Redesigning a nanobody against a TIGR01244 family phosphatase

The nanobody covers a surface with two parts: the extended N-terminal segment of the target, which offers backbone groups for hydrogen bonding, and a neighbouring helix rich in alanine. The target is a TIGR01244 family phosphatase from Pseudomonadota, possibly one domain of a larger protein. All structures and binding outcomes here are computed, and no affinity measurement supports them.

Target sequence: MKIVEVTSRVAVSEQVGLADVPAIAAAGFKVLINNRPDGEAPGQPTSAEFAAAAAENGLKYVYYPVNGMNFPGPDLPALAAAFDNAEGPVLAFCRSGTRSINLWLATRSAEDMPVALRRARSLGYDLSFIGQR

Starting nanobody sequence: QVQLQESGGGLVQAGGSLRLSCAASGSISNFLFITWYRQAPGKQREWVATMRRDGRTAYASSVEGRFTLSRDNAKNTVYLQMNSLKPEDTAVYYCNLVLRGDEYWGQGTQVTVSS

Co-folded model of the target and the binder:
């Protein structure tokens, strides 16, 4: 898995495997956020499988699936809480990390948005989901 | 670019010990974490142990108390000391290095534990 640190407390990645979940927990992550809807690709692990693997490893699991049709999802305040109120570092993934970093941006306050945007741009992500260049 | 080379595998009797090495072609001082996995024939790859950048380690329950991670930054090498080996430890062992934005794998080293 290729992990991109966005802040000291938030990282994003492309699709992770079920076999990666113990290593994610052992690396010190406390929350795993899955932003990829079930059934996007053949062989994609299901949210239920990730939930079971996370539970076995003491990792909080959040399923918050988005695509271009439903971005930024149904409950942005709950997603903000998952990022901000975690007891330690958070790892969010989708197919490439792009949806995950755009969701993180969507949860930023107006006060924090300028700094958050500069960080996401410096990492080279496509920010079109939140209407940015 | 970092290249990883595992070594130290081989044939050993049950109850014996081996030390695996994972030598990196460049500095490992900036890694996020280093993981050992193993894969037995016909099975899925299994997590064995992880070392964080700050040196804290965690182990799979099947190896805890028997296996120990360590590192030598001067040699750009991570070690897996494997004690009290069991036939169930027979597998190819892989070193995995996660850097910021990058991931590297070694080619694996075979460990065979005879009864």
């Amino acid at each position: 898995m290729k992990i991109v640190e966005v802040t000291s407390r938030v990282a994003v990645s492309e699709q992770v495997g079920l076999a990666d979940v113990p290593a994610i927990a052992a690396a010190g992550f406390k929350v795993l956020i899955n932003n990829r809807p079930d059934g996007e690709a053949p062989g994609q692990p299901t949210s239920a499988e990730f939930a079971a693997a996370a539970a076995e490893n003491g990792l909080k699991y959040v399923y918050y699936p988005v695509n271009g049709m439903n971005f930024p999802g149904p409950d942005l305040p709950a997603l903000a809480a998952a990022f901000d109120n975690a007891e330690g570092p958070v790892l969010a993934f989708c197919r490439s990390g792009t949806r995950s970093i755009n969701l993180w941006l969507a949860t930023r306050s107006a006060e924090d948005m300028p700094v958050a945007l500069r960080r996401a741009r410096s990492l080279g992500y496509d920010l079109s989901f939140i209407g940015q260049r | 670019q970092v290249q990883l080379q595992e070594s130290g595998g081989g044939l050993v009797q049950a109850g014996g010990s081996l030390r695996l090495s994972c030598a990196a072609s460049g500095s490992i001082s900036n890694f996020l974490f280093i993981t050992w996995y193993r894969q037995a024939p016909g099975k899925q790859r299994e997590w064995v142990a992880t070392m964080r950048r700050d040196g804290r380690t965690a182990y799979a329950s099947s190896v805890e108390g028997r296996f120990t991670l360590s590192r030598d930054n001067a040699k750009n090498t991570v070690y897996l000391q494997m004690n009290s080996l069991k036939p169930e430890d027979t597998a190819v062992y892989y070193c995995n290095l996660v850097l910021r934005g990058d991931e590297y794998w070694g080619q694996g080293t075979q460990v065979t534990v005879s009864s």

Residues are numbered sequentially along each chain, without an antibody numbering scheme. In the starting model, the binder's CDR3 lies along target Met1 to Glu5, while CDR2 and framework Trp47 cover the helix from Pro22 to Ala27. CDR1 reaches both parts. Each round makes one mutation in the incumbent, the best design so far, and compares the two.

Round 1. With E103S in CDR3, the predicted association of the binder with the target deteriorates. Glu103 rests against target Met1 and hydrogen-bonds to its backbone. Serine keeps that bond but leans on target Lys2 instead. The lost negative charge may matter, since both the lysine and the target's amino terminus can be positively charged.

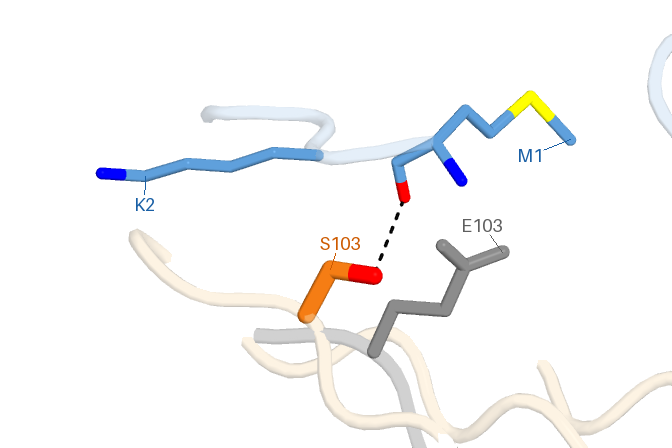
E103S beside target Met1 and Lys2, with the old side chain in gray, the new one in orange and target residues in blue. Only one of the repeated predictions is pictured each time, with dashes for its possible hydrogen bonds; some don't hold up in repeat predictions, and the text doesn't count them.

Round 2. In predicted binding, the A58G variant is severely impaired. Ala58, in CDR2, lies against Ala26 of the target helix, whereas the glycine variant cannot be placed on the target with confidence. Glycine removes a methyl group and frees the backbone, and either effect could unsettle a close fit between small side chains.

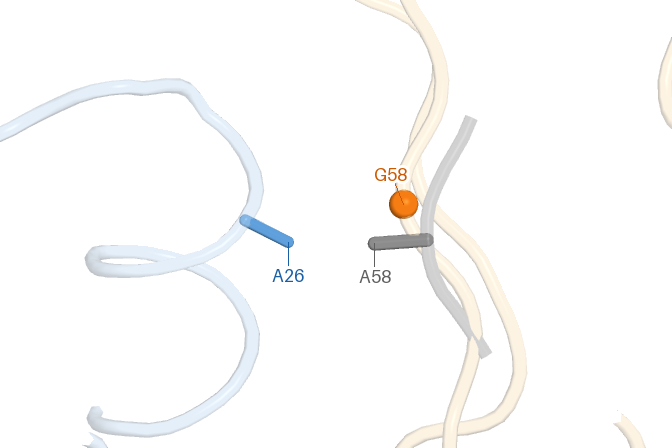
A58G beside target Ala26.

Round 3. The G101L mutant should bind the target far less avidly than the incumbent. Gly101, in CDR3, forms a backbone-to-backbone hydrogen bond with target Ile3, and with leucine no reliable complex emerges. Such a bond needs the two main chains to come close, which a bulky side chain probably obstructs.

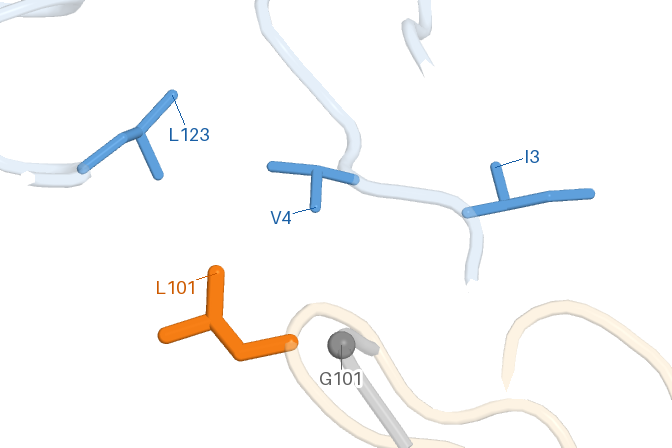
G101L with target Ile3, Val4 and Leu123.

Round 4. Judged against the incumbent, the T35M variant's predicted hold on the target is much looser. Thr35, in CDR1, only grazes target Ala23, and the methionine variant has no well-defined binding position. Light contact need not mean spare room: the longer side chain may be too large to fit beneath the helix.

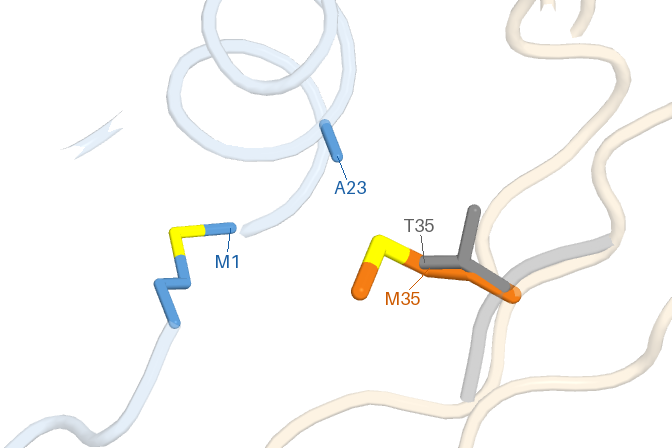
T35M, overlaid on the earlier design's pose, with target Met1 and Ala23.

Round 5. With F33K in CDR1, the modelled association deteriorates sharply. Phe33 contacts target Met1, Ile3 and Ala27, joining the N-terminal segment to the helix with one ring. The lysine variant finds no dependable placement. Lysine lacks the ring's broad nonpolar face and brings a charge among hydrophobic residues, a likely poor match.

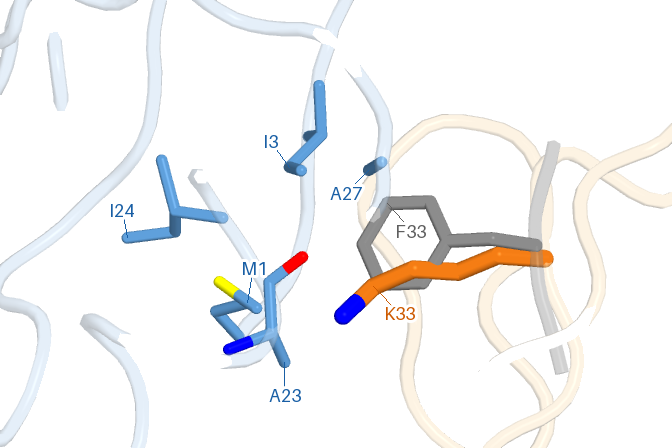
F33K, overlaid on the earlier design's pose, with target Met1, Ile3, Ala23, Ile24 and Ala27.

Round 6. As far as binding can be predicted, the T50I variant is badly impaired. Thr50, in CDR2, sits against target Ala26, but with isoleucine the arrangement of the complex becomes uncertain. A more hydrophobic residue might seem to suit an alanine surface, yet the added bulk or the missing hydroxyl appears to outweigh that advantage.

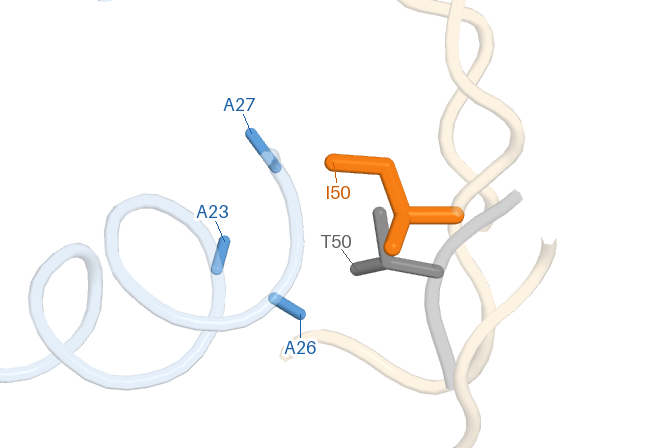
T50I with target Ala23, Ala26 and Ala27.

Round 7. The G101R mutant is expected to bind far less avidly than the incumbent. Glycine's backbone bond to target Ile3 again gives way to an unresolved binding mode. Arginine and leucine differ greatly in polarity, so their shared outcome suggests a need for glycine's small size or its unusual backbone freedom.

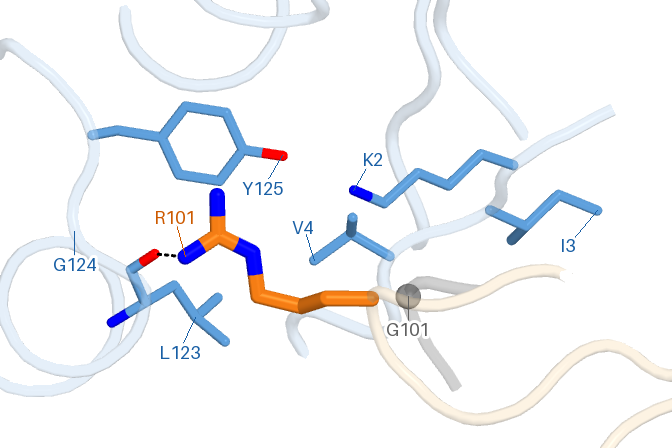
G101R with target Lys2, Ile3, Val4, Leu123, Gly124 and Tyr125.

Round 8. Compared with the incumbent, the L99K variant has a firmer predicted hold on the target. Leucine and lysine alike make only marginal contact with target Ile3 from this CDR3 position, so the contacts do not explain the gain. An effect on the loop's shape or overall charge is possible. L99K is carried forward in the new incumbent.

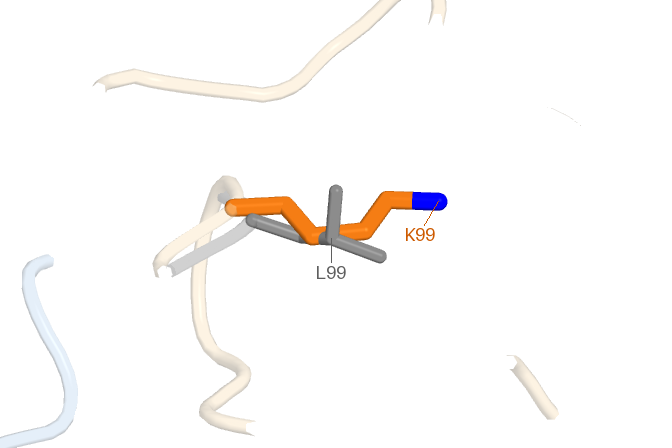
L99K, with no target residue close enough to be drawn.

Round 9. With R53M in CDR2, the computed association falls off steeply. In the incumbent, Arg53 forms a salt bridge with target Glu5, whereas the uncharged methionine makes no lasting contact with the target. Binder Tyr37 gains a hydrogen bond to target Asp20, but this apparently cannot make up for the lost charge pair.

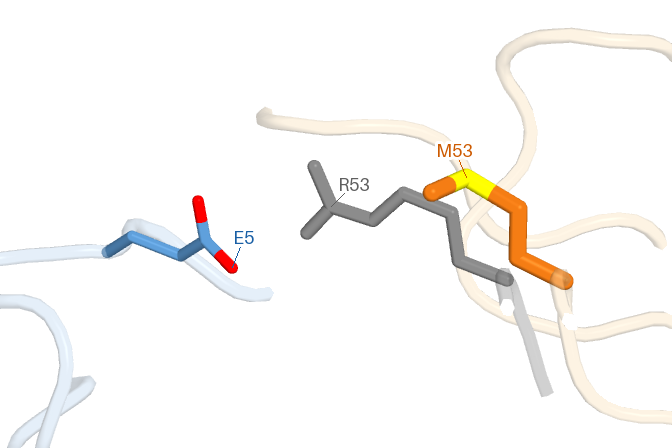
R53M beside target Glu5.

Round 10. Predicted binding of the T50F variant is heavily impaired. Threonine's contact with target Ala26 is exchanged for a complex that cannot be modelled with any assurance. Isoleucine and phenylalanine are both larger than threonine and both lack its hydroxyl, which suggests that this spot calls for a small, perhaps polar, residue.

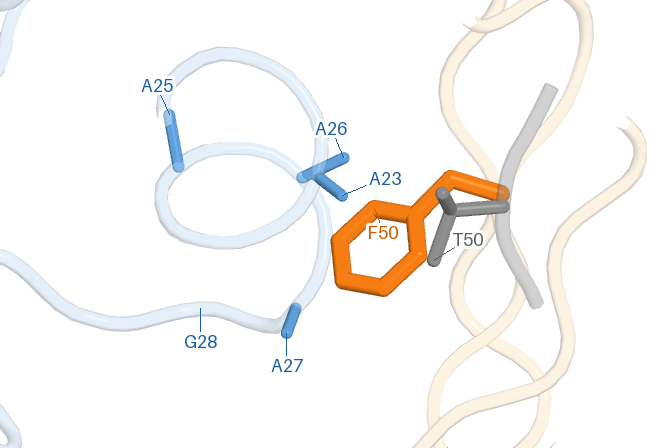
T50F, overlaid on the earlier design's pose, with target Ala23 and Ala25 to Gly28.

Round 11. The F33V mutant should bind much less avidly than the incumbent. Valine keeps the position nonpolar, yet no trustworthy placement results. It is probably too short to span target Met1, Ile3 and Ala27 as the ring does. Taken with F33K, this implies that size and shape matter here as well as hydrophobicity.

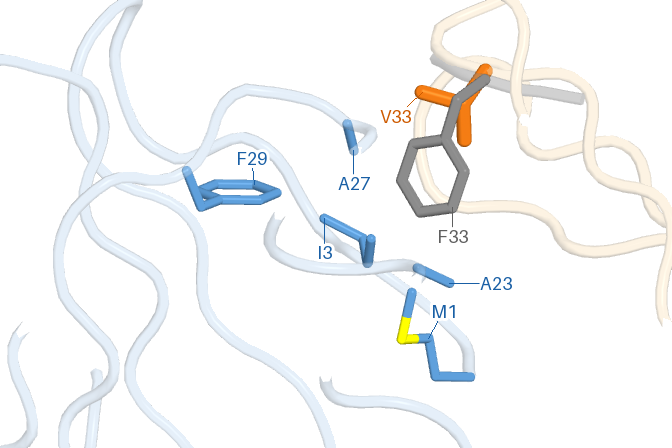
F33V with target Met1, Ile3, Ala23, Ala27 and Phe29.

Round 12. Set against the incumbent, the V98I variant's predicted hold is neither firmer nor looser. Val98, in CDR3, touches target Ile3, and isoleucine keeps that contact while also reaching Met1. The nonpolar patch seems to accommodate the extra carbon without rewarding it. The incumbent retains valine.

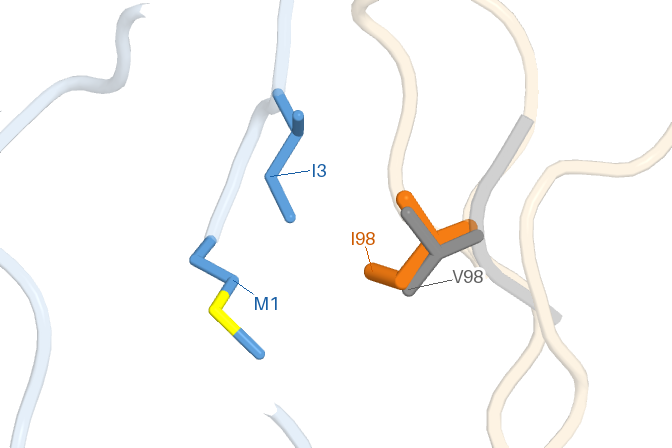
V98I with target Met1 and Ile3.

Round 13. With T35P, the association is predicted to deteriorate. Proline meets target Ala23 more fully than threonine does, and binder Tyr37 gains a hydrogen bond to target Asp20. However, binder Glu103 now lies near the like-charged target Glu14. That repulsion, or proline's constraint on the backbone, may outweigh the gains. Like methionine, proline also gives up threonine's hydroxyl.

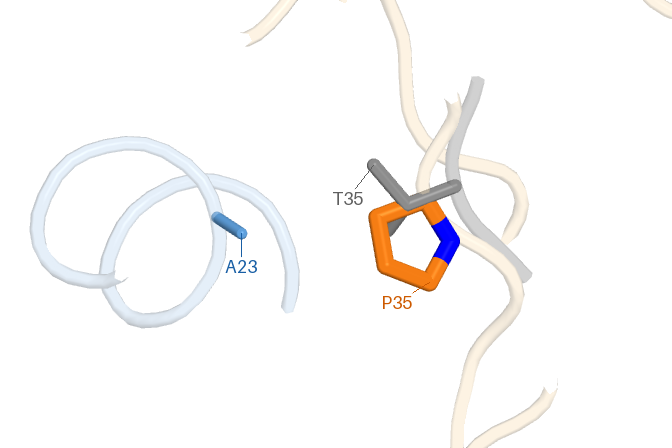
T35P beside target Ala23.

Round 14. In terms of predicted binding, the E103D variant is improved. Aspartate, like glutamate, lies against target Met1 and hydrogen-bonds to its backbone, so the contacts alone do not account for the difference. The shorter side chain may hold the same charge near the target's amino terminus with less freedom to lose on binding. E103D joins L99K in the incumbent.

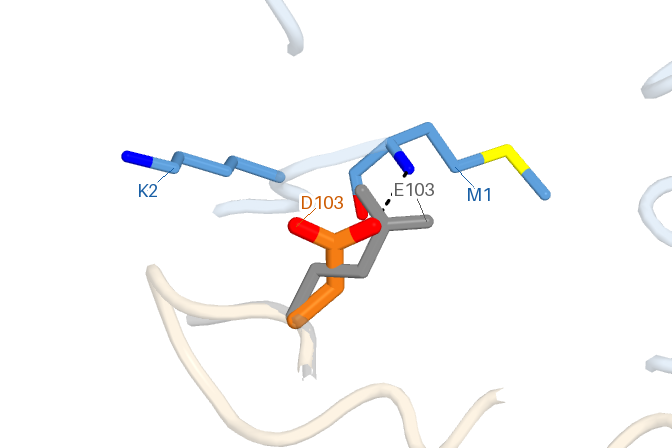
E103D with target Met1 and Lys2.

Round 15. The L32A mutant is predicted to bind far less avidly than the incumbent. Leu32, in CDR1, lies across target Ile3 and Glu5, and the alanine variant does not settle into a credible position. A methyl group probably cannot replace the nonpolar cover that leucine gives this part of the N-terminal segment.

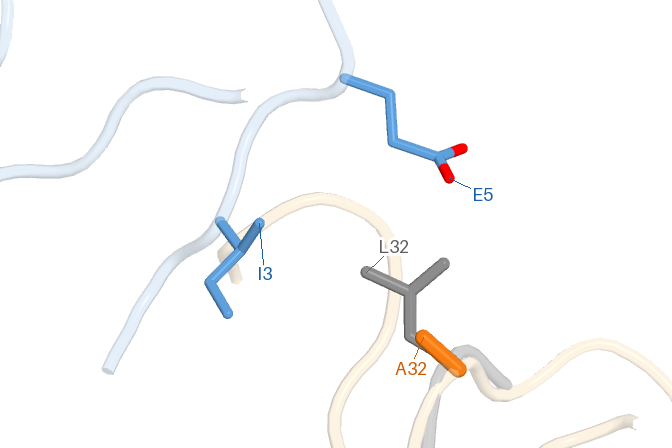
L32A, overlaid on the earlier design's pose, with target Ile3 and Glu5.

Round 16. Relative to the incumbent, the D103S variant's modelled hold on the target is much looser. Serine preserves both the contact with target Met1 and the bond to its backbone, so no lost contact explains the drop. Serine has now fared worse than both acidic residues, which points to a contribution from the negative charge itself.

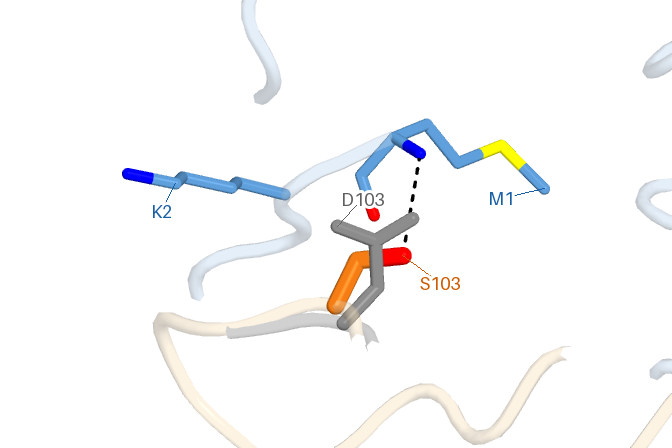
D103S with target Met1 and Lys2.

Round 17. With R52V in CDR2, the predicted association weakens greatly. Arg52 touches target Ala27 and hydrogen-bonds to the backbone of Ala26, at the end of the helix where exposed carbonyl groups suit a positive donor. Valine still touches Ala27 but cannot make the bond, and binder Trp47 also loses contact with Ala26. The arginine therefore seems to help seat its neighbours on the helix.

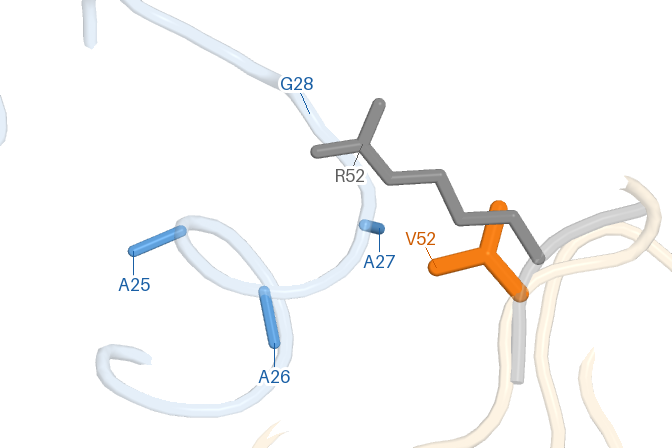
R52V with target Ala25, Ala26, Ala27 and Gly28.

Round 18. Computed binding of the R100N variant is improved. Arg100, in CDR3, forms a salt bridge with target Glu5 in the starting design, but in the incumbent it only brushes Ile3 and Glu5. Asparagine lies against Glu5 and hydrogen-bonds to its backbone. A short amide that reaches the main chain appears more useful than a long, loosely engaged arginine. R100N is carried forward.

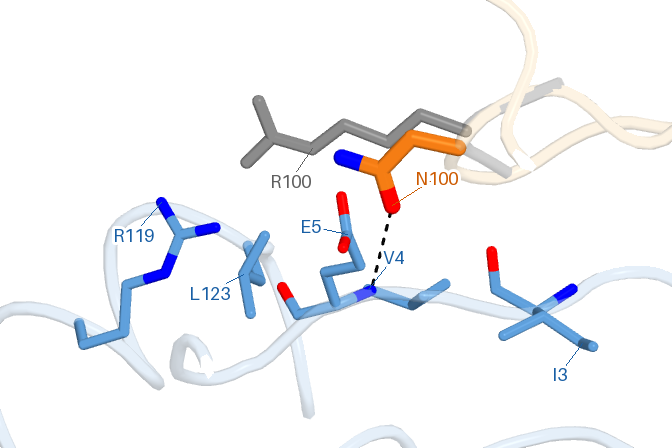
R100N with target Ile3, Val4, Glu5, Arg119 and Leu123.

The best design overall combines L99K, R100N and E103D, all in CDR3. It is predicted to bind far better than the starting nanobody, and its interface is modelled with confidence.

Final nanobody sequence: QVQLQESGGGLVQAGGSLRLSCAASGSISNFLFITWYRQAPGKQREWVATMRRDGRTAYASSVEGRFTLSRDNAKNTVYLQMNSLKPEDTAVYYCNLVKNGDDYWGQGTQVTVSS

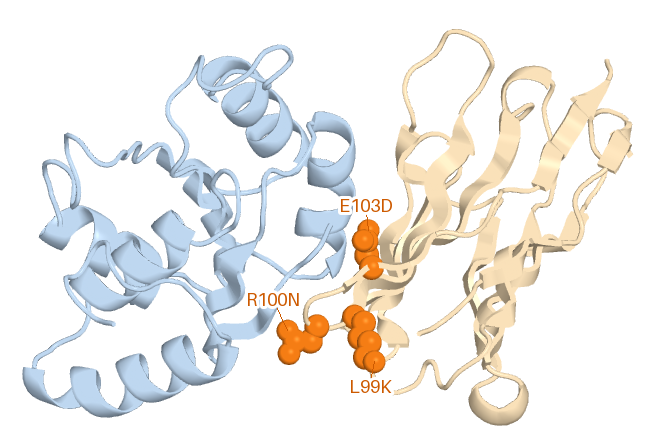
The final complex, with the target in pale blue, the binder in pale orange and the side chains that differ from the start as orange spheres.

Along the target's N-terminal segment, the predictions favor a binder that follows the backbone closely: aspartate at 103 against target Met1, glycine at 101 against Ile3 and asparagine at 100 against Glu5. Binder Arg53 supplies the positive partner for the Glu5 side chain. The nonpolar patch around target Met1, Ile3 and Ala27 calls for Phe33 and Leu32, with valine or isoleucine at 98. Lysine is preferred to leucine at 99, for reasons the contacts leave open.

On the helix, the predictions favor compact binder residues, namely Thr35, Thr50 and Ala58, with Arg52 bonding to the backbone of target Ala26. Framework Trp47 covers target Pro22, Ala23 and Ala26, and in the final model Arg45 pairs with target Asp20, although neither binder position is tested by mutation. The changes to avoid are added bulk at 35, 50 or 101, proline at 35, smaller side chains at 32, 33 or 58, lysine at 33, and loss of the charged groups at 52, 53 or 103.